Engineer: The binder covers a mostly helical surface of a TetR/AcrR family transcriptional regulator from Mammaliicoccus sciuri, where aromatic and aliphatic side chains lie among charged ones.

Target: MKRELIIEEAFKMFSENGYYGTSLAILANKVGIKKPSLYNYFTNKDELYEICIKRCMDRGINNLEKINITSSSTKEDIYELSKNYIFDDIKYISFYFQLQSSPKIHENTVIHLNKIKQKIIEEKLASYFNDDKYKNEKIIHLRTFYNGWLARRHFSRNIETLKISLKEFKIDFNYLYEKILFESE

Starting binder: DDAEQLRRLRDFLNQDLRALEDLIRKGRATEPMRAYYEVVRRRFAEALYLAALEIRRRRRRRR

A model of the two together, with the target as the first chain:
Amino acid sequence: MKRELIIEEAFKMFSENGYYGTSLAILANKVGIKKPSLYNYFTNKDELYEICIKRCMDRGINNLEKINITSSSTKEDIYELSKNYIFDDIKYISFYFQLQSSPKIHENTVIHLNKIKQKIIEEKLASYFNDDKYKNEKIIHLRTFYNGWLARRHFSRNIETLKISLKEFKIDFNYLYEKILFESE
Amino acid sequence: DDAEQLRRLRDFLNQDLRALEDLIRKGRATEPMRAYYEVVRRRFAEALYLAALEIRRRRRRRR
Repeated sequence: MKRELIIEEAFKMFSENGYYGTSLAILANKVGIKKPSLYNYFTNKDELYEICIKRCMDRGINNLEKINITSSSTKEDIYELSKNYIFDDIKYISFYFQLQSSPKIHENTVIHLNKIKQKIIEEKLASYFNDDKYKNEKIIHLRTFYNGWLARRHFSRNIETLKISLKEFKIDFNYLYEKILFESE
Repeated sequence: DDAEQLRRLRDFLNQDLRALEDLIRKGRATEPMRAYYEVVRRRFAEALYLAALEIRRRRRRRR
């Protein structure tokens, strides 16, 4: 119970301030304990950060797995997959984006988990594009679209409302889909 | 190290940018695709700029 409270608060702090901007002294104060007492639950800040990384990635994977994609799926299904990937709780999206700037000691964990998450979404997109001659090209365009929007979600988190972000995301997605992926008109 | 953090983010984003450049160089690059590549370049450059500001601001606050 106390351990879970510490992890939840640490996740919020890492999401808002990043690894280097997160103080264990402030964390201890926020959860109502002395700083030395934190070490009853965790060896160090790096262990706590690794736990938060795994929590973030497990949530992202679960969100992607909720949407089944096949060659019979529609544009709206791909939009919902894309929206699920980018428009989760902003704390998780912001933390995920900031993982790409993690300290070197965490680099291998981040690379490994990125590969797992990327494989899941690329397998879903590959199922959608199935026998499309330009399948890999279309997946690359969607991947760059997603990484651009992950950055935007993070940097606009205190400026842009969810309603505005979703409106712009849908417009941007429709342009990508109609003009870049399919050239249908 | 600030430079190291920024370098790793840059490498992450450049992986995608290089993939788009390869598509353009291979000859299947429509006008919308070329325009979109420039949009991505600008978005990634802006992300790196904002990341640098964020890192610097967080360092000042810690002092």

Analyst: The binder lays two helices and their connecting loop across that surface. All structures here are computed, so every effect on binding is a prediction, not a measurement.

Engineer: Estimate whether the binder mutations E4K, Q5T and L23F together improve, impair or maintain binding.

Analyst: They likely impair it. In helix 1, Q5 rests against target Y20 and hydrogen-bonds to the S101 backbone, while the shorter T5 only grazes both. F23 keeps the leucine's contact with target E137 but loses I140, and K4 finds no steady partner. These losses may outweigh new contacts at binder M33 and E54. The starting design remains the running best.

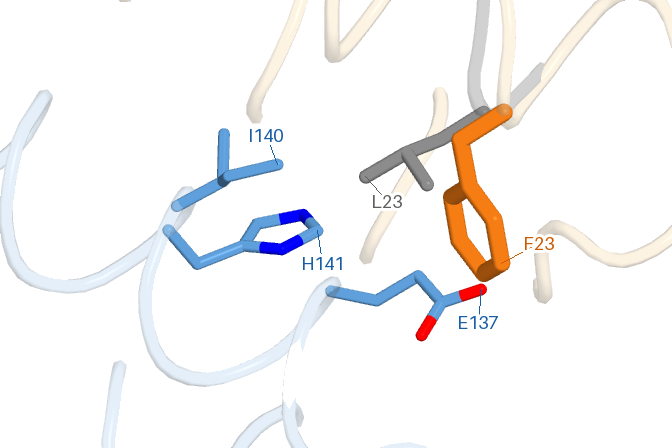
L23F beside target E137, I140 and H141, with the old side chain gray, the new one orange and target residues blue. Only one of the repeated predictions is pictured each time, with dashes for its possible hydrogen bonds; only those that persist from model to model count as bonds in the text.

Engineer: Should I expect L9Y with P32Y to leave binding intact, or change it?

Analyst: Expect a large change for the worse. Binder L9 lies against target F97, and P32, in helix 2, skims Y175, K179 and I180. Two bulky tyrosines may not fit, but the mutant has no reliable placement to show that.

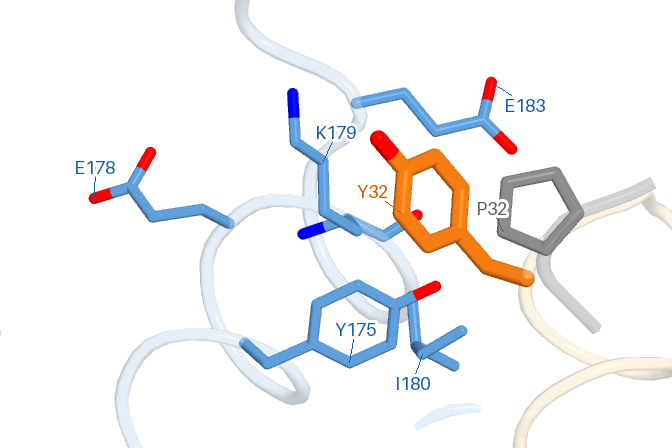
P32Y overlaid on the earlier pose, near target Y175, K179 and I180.

Engineer: Classify binding with Q5H, R28L and F44Y as increased, decreased or unchanged.

Analyst: Predicted to be greatly decreased, with no trustworthy bound arrangement. Leucine cannot keep the salt bridge from the binder's loop residue R28 to target E137. Q5's backbone hydrogen bond and F44's contact with target N147 are also at risk, so the cause stays open.

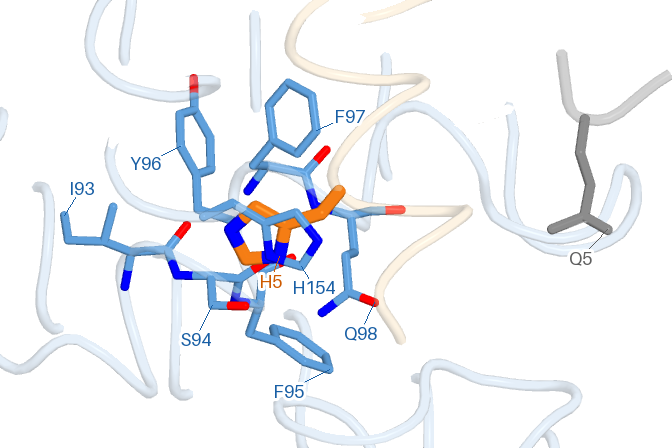
Q5H overlaid on the earlier pose, near target Y96, F97 and Q98.

Engineer: Should I expect Q5R and P32N to boost binding?

Analyst: No, expect a steep decline. Arginine puts a longer, charged side chain where Q5 meets target Y20 and S101, and asparagine removes proline's backbone constraint. The mutant docks too uncertainly for contacts to explain the result.

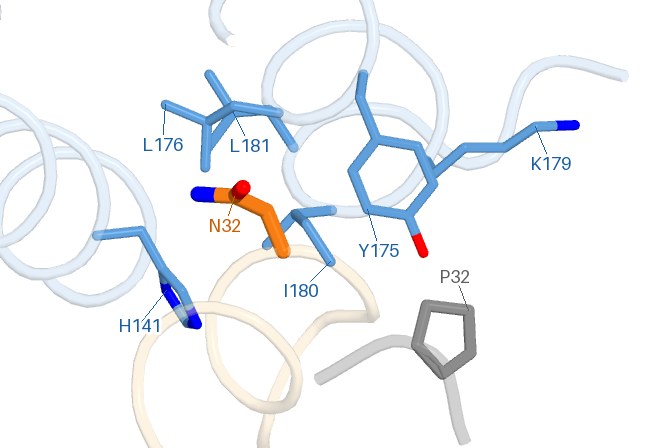
P32N overlaid on the earlier pose, near target Y175, K179 and I180.

Engineer: What is your estimate for R28Y, P32M and E54D?

Analyst: They likely impair binding severely, and no convincing complex emerges. Binder E54 hydrogen-bonds to target H154 and pairs with R157. Aspartate keeps the charge but may fall short of them, while Y28 gives up the salt bridge to target E137.

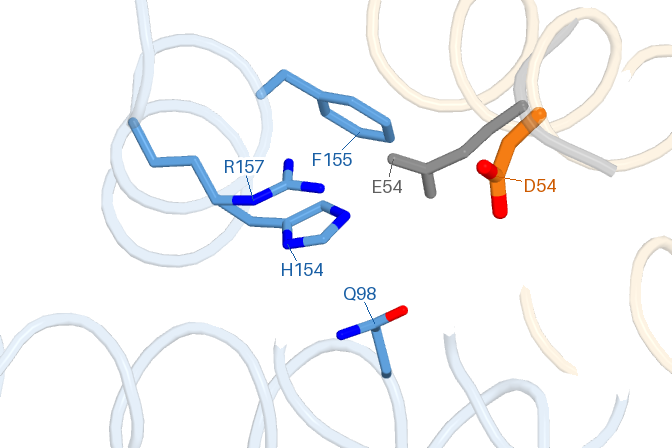
E54D overlaid on the earlier pose, near target H154, F155 and R157.

Engineer: Would R43E with A51F leave binding intact, or change it?

Analyst: Change it for the better, by prediction. Both sit in helix 2. Reversing the charge at 43 trades a salt bridge with target D172 for one with R152. A51 hardly reaches target F155, whereas F51 lies against both F155 and S101, plausibly filling unused space. Binder L20 loses target T144, but the pair carries forward as the running best, with the credit undivided.

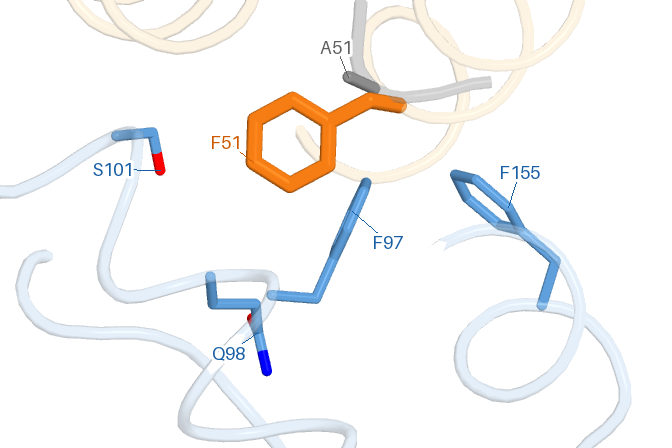
A51F among target F97, Q98, S101 and F155.

Engineer: How would you classify F12I, F51L and E54Y?

Analyst: Predicted binding is sharply decreased, without a dependable binding position. Binder F12 covers target Q100 and N147, and F51 covers S101 and F155. Smaller aliphatic side chains may cover them poorly, and Y54 removes the carboxylate beside target H154.

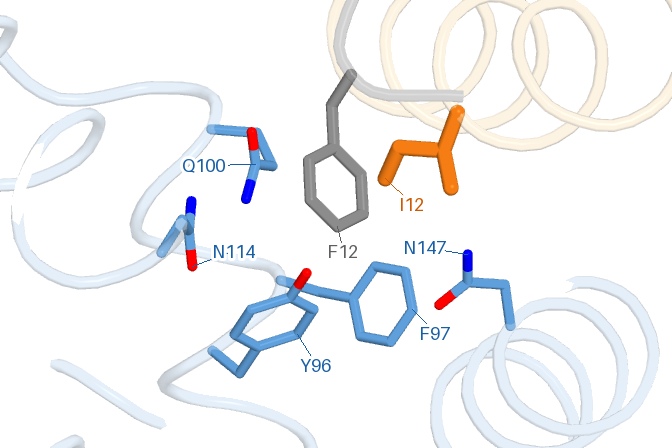
F12I near target F97, Q100 and N147.

Engineer: Is a boost likely from L9Y and R58A?

Analyst: No, expect a large decline, with the placement unresolved. Binder R58 hydrogen-bonds to target Q98 and the backbone of E16 and N17, which alanine's side chain cannot do. However, L9Y, beside target F97, also appeared in an earlier mutant that fared badly, so R58A cannot take all the blame.

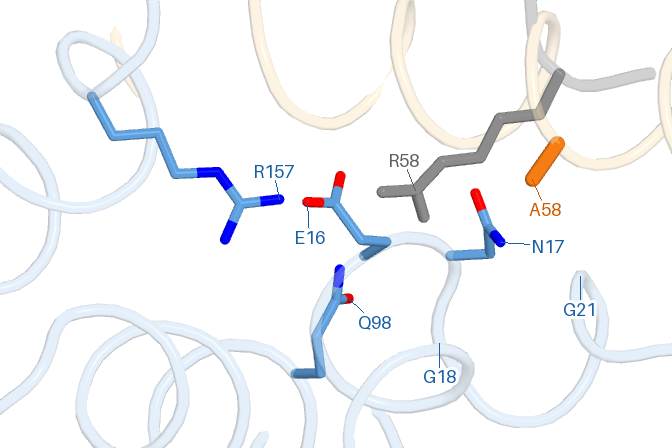
R58A near target E16, N17, Q98 and R157.

Engineer: Estimate the effect of F12P, L23F and L50F.

Analyst: They likely impair binding heavily. Proline removes the ring against target Q100 and N147 and probably disrupts helix 1. The leucines being replaced touch target E137 and I140 at position 23, and F155 at position 50. The new contacts are too uncertain to read.

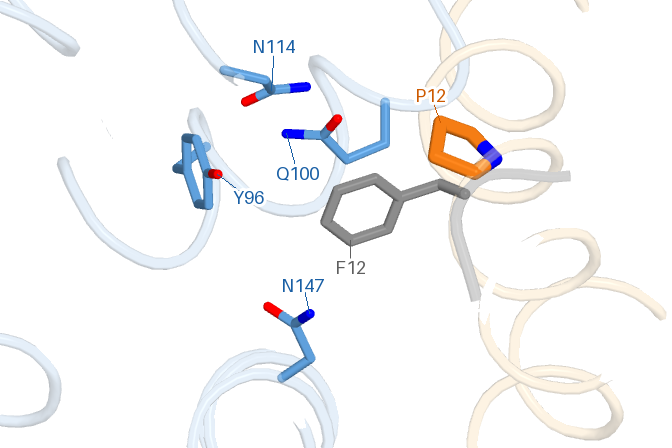
F12P overlaid on the earlier pose, near target Y96, Q100 and N147.

Engineer: Should binding stay intact with D16G, M33F and L50I?

Analyst: No, it is predicted to become much worse, with no clear docking. Binder D16 forms a salt bridge with target R143 and a hydrogen bond with N147. Glycine forfeits both and may loosen the helix. The other mutations reshape side chains against target H141 and F155, with unknown effect.

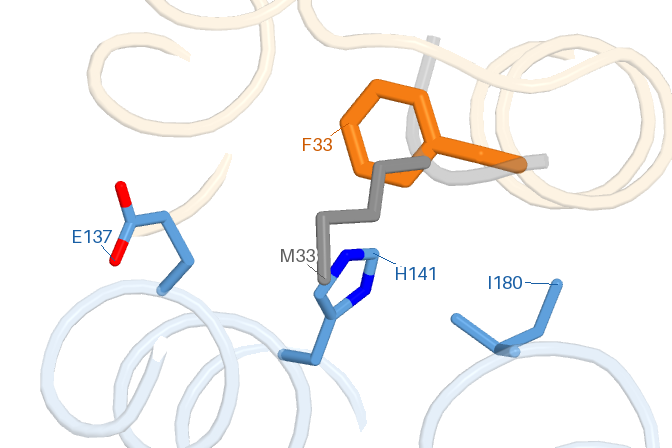
M33F near target E137, H141 and I180.

Engineer: Classify Q5Y, L9I and A19M.

Analyst: Binding is strongly decreased in the prediction. These helix 1 positions face target Y20, F97 and I140, respectively. Added bulk at 5 and 19, or a branch near the backbone at 9, might spoil the fit, but there is no reliable complex to check.

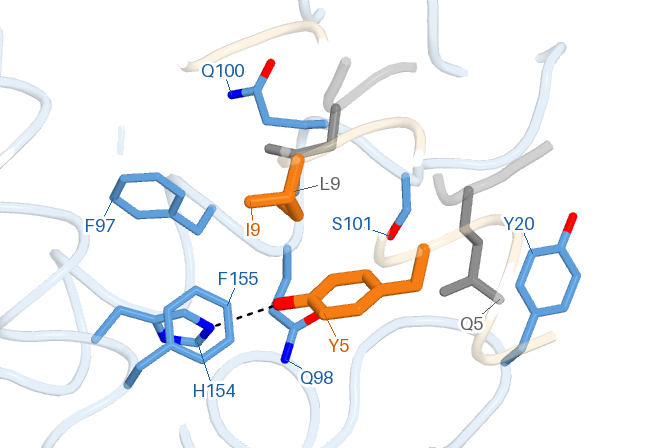
Q5Y and L9I near target Y20, F97, Q100 and S101.

Engineer: Would L50Q, E54V and R58H boost binding?

Analyst: No, expect a major decline and an unsettled position. Q50 puts a polar group beside target F155, V54 cannot hydrogen-bond to H154, and H58 lacks arginine's reach toward E16 and N17. Together they probably undo this stretch of helix 2's contacts.

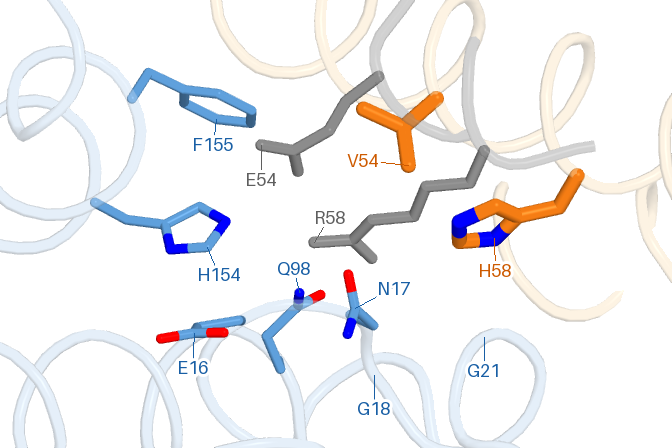
R58H and E54V near target E16, N17, Q98, H154 and F155.

Engineer: Do L50F and R62M improve, impair or maintain binding?

Analyst: They likely maintain it. F50 meets target F155 much as leucine does, and M62 settles against target G21, which arginine only brushes. This suggests L50F was not the main problem in the mutant containing F12P. The running best stays unchanged.

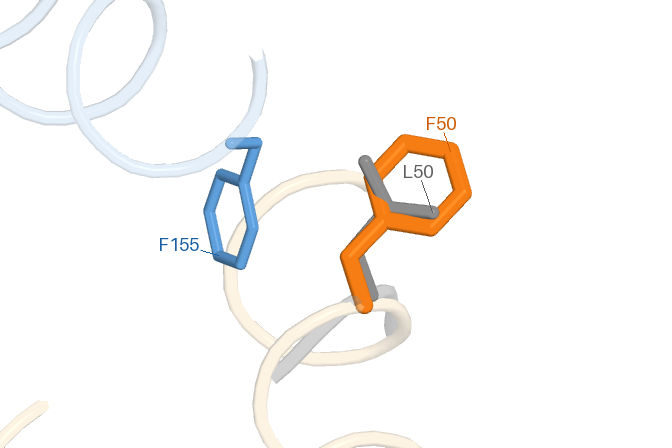
L50F beside target F155.

Engineer: Should I expect E43K, A47V and R62Q to change binding?

Analyst: Yes, expect a change much for the worse, with no credible placement. Lysine replaces the binder's acidic partner for target R152, and valine adds bulk near A151 and F155. Charge alone is an incomplete explanation, since the starting design docks with arginine at 43.

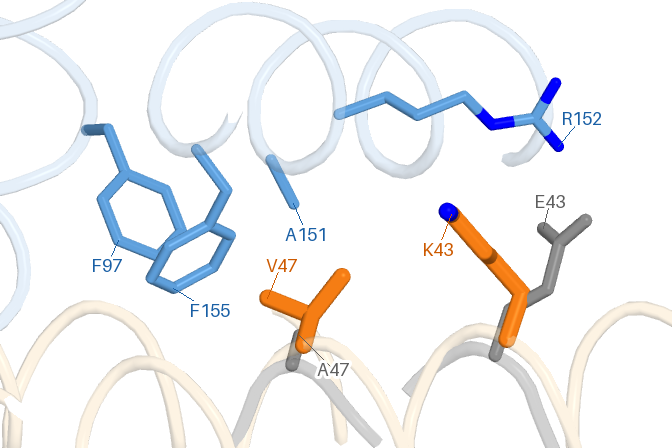
E43K and A47V overlaid on the earlier pose, near target A151, R152 and F155.

Engineer: Classify F12Y, A19K and R28E.

Analyst: Predicted binding is greatly decreased. Y12 keeps target Q100 but loses N147. K19 still touches target I140 but brings positive charge near R143, and E28 turns the salt bridge with E137 into a meeting of like charges. Repulsion plausibly outweighs the contacts gained at binder T30, P32 and M33.

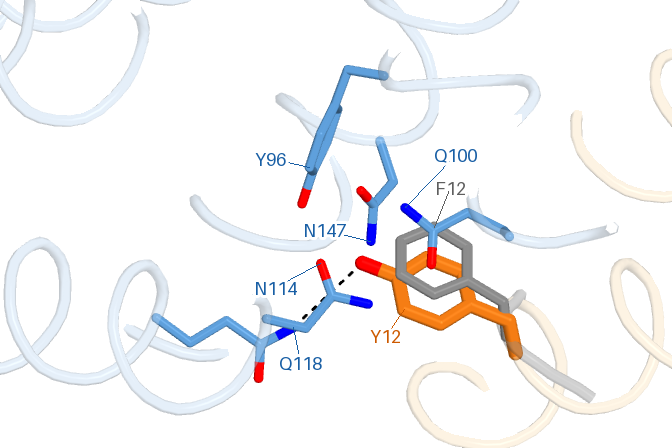
F12Y near target Y96, Q100 and N147.

Engineer: Should I expect a boost from Q5M, L20S and P32K?

Analyst: No, expect a steep drop. M5 touches target Y20 and S101, but the small, polar S20 scarcely reaches H141, where leucine sits snugly. K32 loosens proline's contact with target I180, and binder E43 loses its salt bridge to R152. Lost nonpolar contact may be part of the cause.

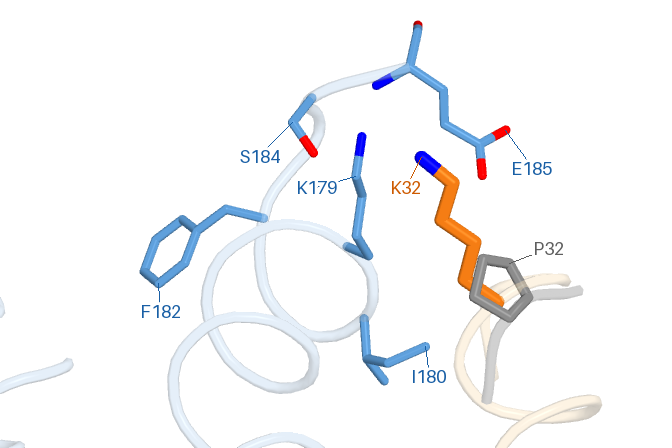
P32K near target K179, I180 and S184.

Engineer: Estimate the effect of L13F, L23I and Y36F.

Analyst: They likely improve binding. L13 has no steady partner, whereas F13 reaches target F97. I23 retains target E137 and I140. F36 keeps tyrosine's contacts with target H141, L176 and I180 and adds T144 and F145, perhaps because it settles better into this largely nonpolar patch without the hydroxyl. Binder R28 also gains a hydrogen bond to the target's K133 backbone. All three carry forward into the running best, though none is tested alone.

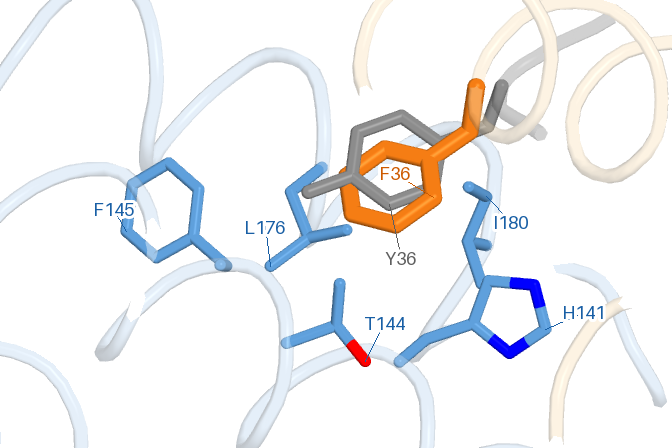
Y36F among target H141, T144, F145, L176 and I180.

Engineer: Would F36M and F51H leave binding intact, or change it?

Analyst: They are predicted to leave it about intact. The flexible, nonpolar M36 touches the same target residues as phenylalanine. H51 keeps target F155, adds F97 and hydrogen-bonds to S101. Binder L9 gains contact with target Q100, but F13 loses F97 and R8 loses its bond to the S102 backbone, so the changes may cancel. Neither mutation is kept.

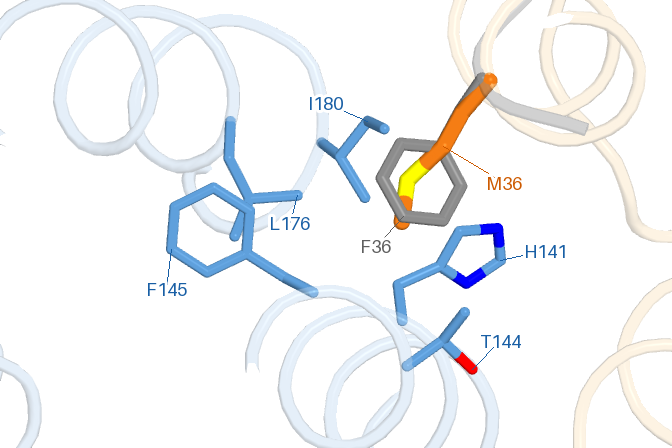
F36M among target H141, T144, F145, L176 and I180.

Engineer: Which design comes out best overall?

Analyst: The one carrying L13F, L23I, Y36F, R43E and A51F, which is predicted to bind better than the start and has a confidently modelled interface.

Final binder: DDAEQLRRLRDFFNQDLRALEDIIRKGRATEPMRAFYEVVRREFAEALYLFALEIRRRRRRRR

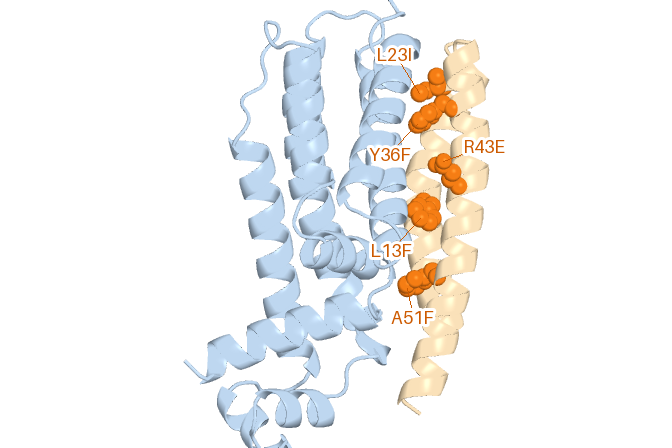
The final complex, with the target pale blue, the binder pale orange and side chains that differ from the start as orange spheres.

Engineer: What does this target want from a binder?

Analyst: The predictions favor nonpolar coverage held in place by polar contacts, although every mutant combines mutations, so individual preferences are inferences. On helix 1, they favor binder L9 and F13 against target F97, F12 against Q100 and N147, and aliphatic side chains at 20 and 23 along E137, I140 and H141. On helix 2, phenylalanine or methionine at 36 suits the patch around target F145, L176 and I180. Target F155 accepts leucine or phenylalanine at 50 and a ring at 51.

Among polar contacts, they favor binder D16 for target R143 and N147, R28 for E137, E54 for H154 and R157, and R58 for Q98 and the E16 and N17 backbone. E43 belongs to an improved pair, but its salt bridge is not evident in the final complex. The predictions argue against shortening these polar side chains, placing like charges near target E137 or R143, and putting proline or glycine in the middle of helix 1. Every mutant that changes binder Q5, L9 or P32 also fares worse, so those are best kept.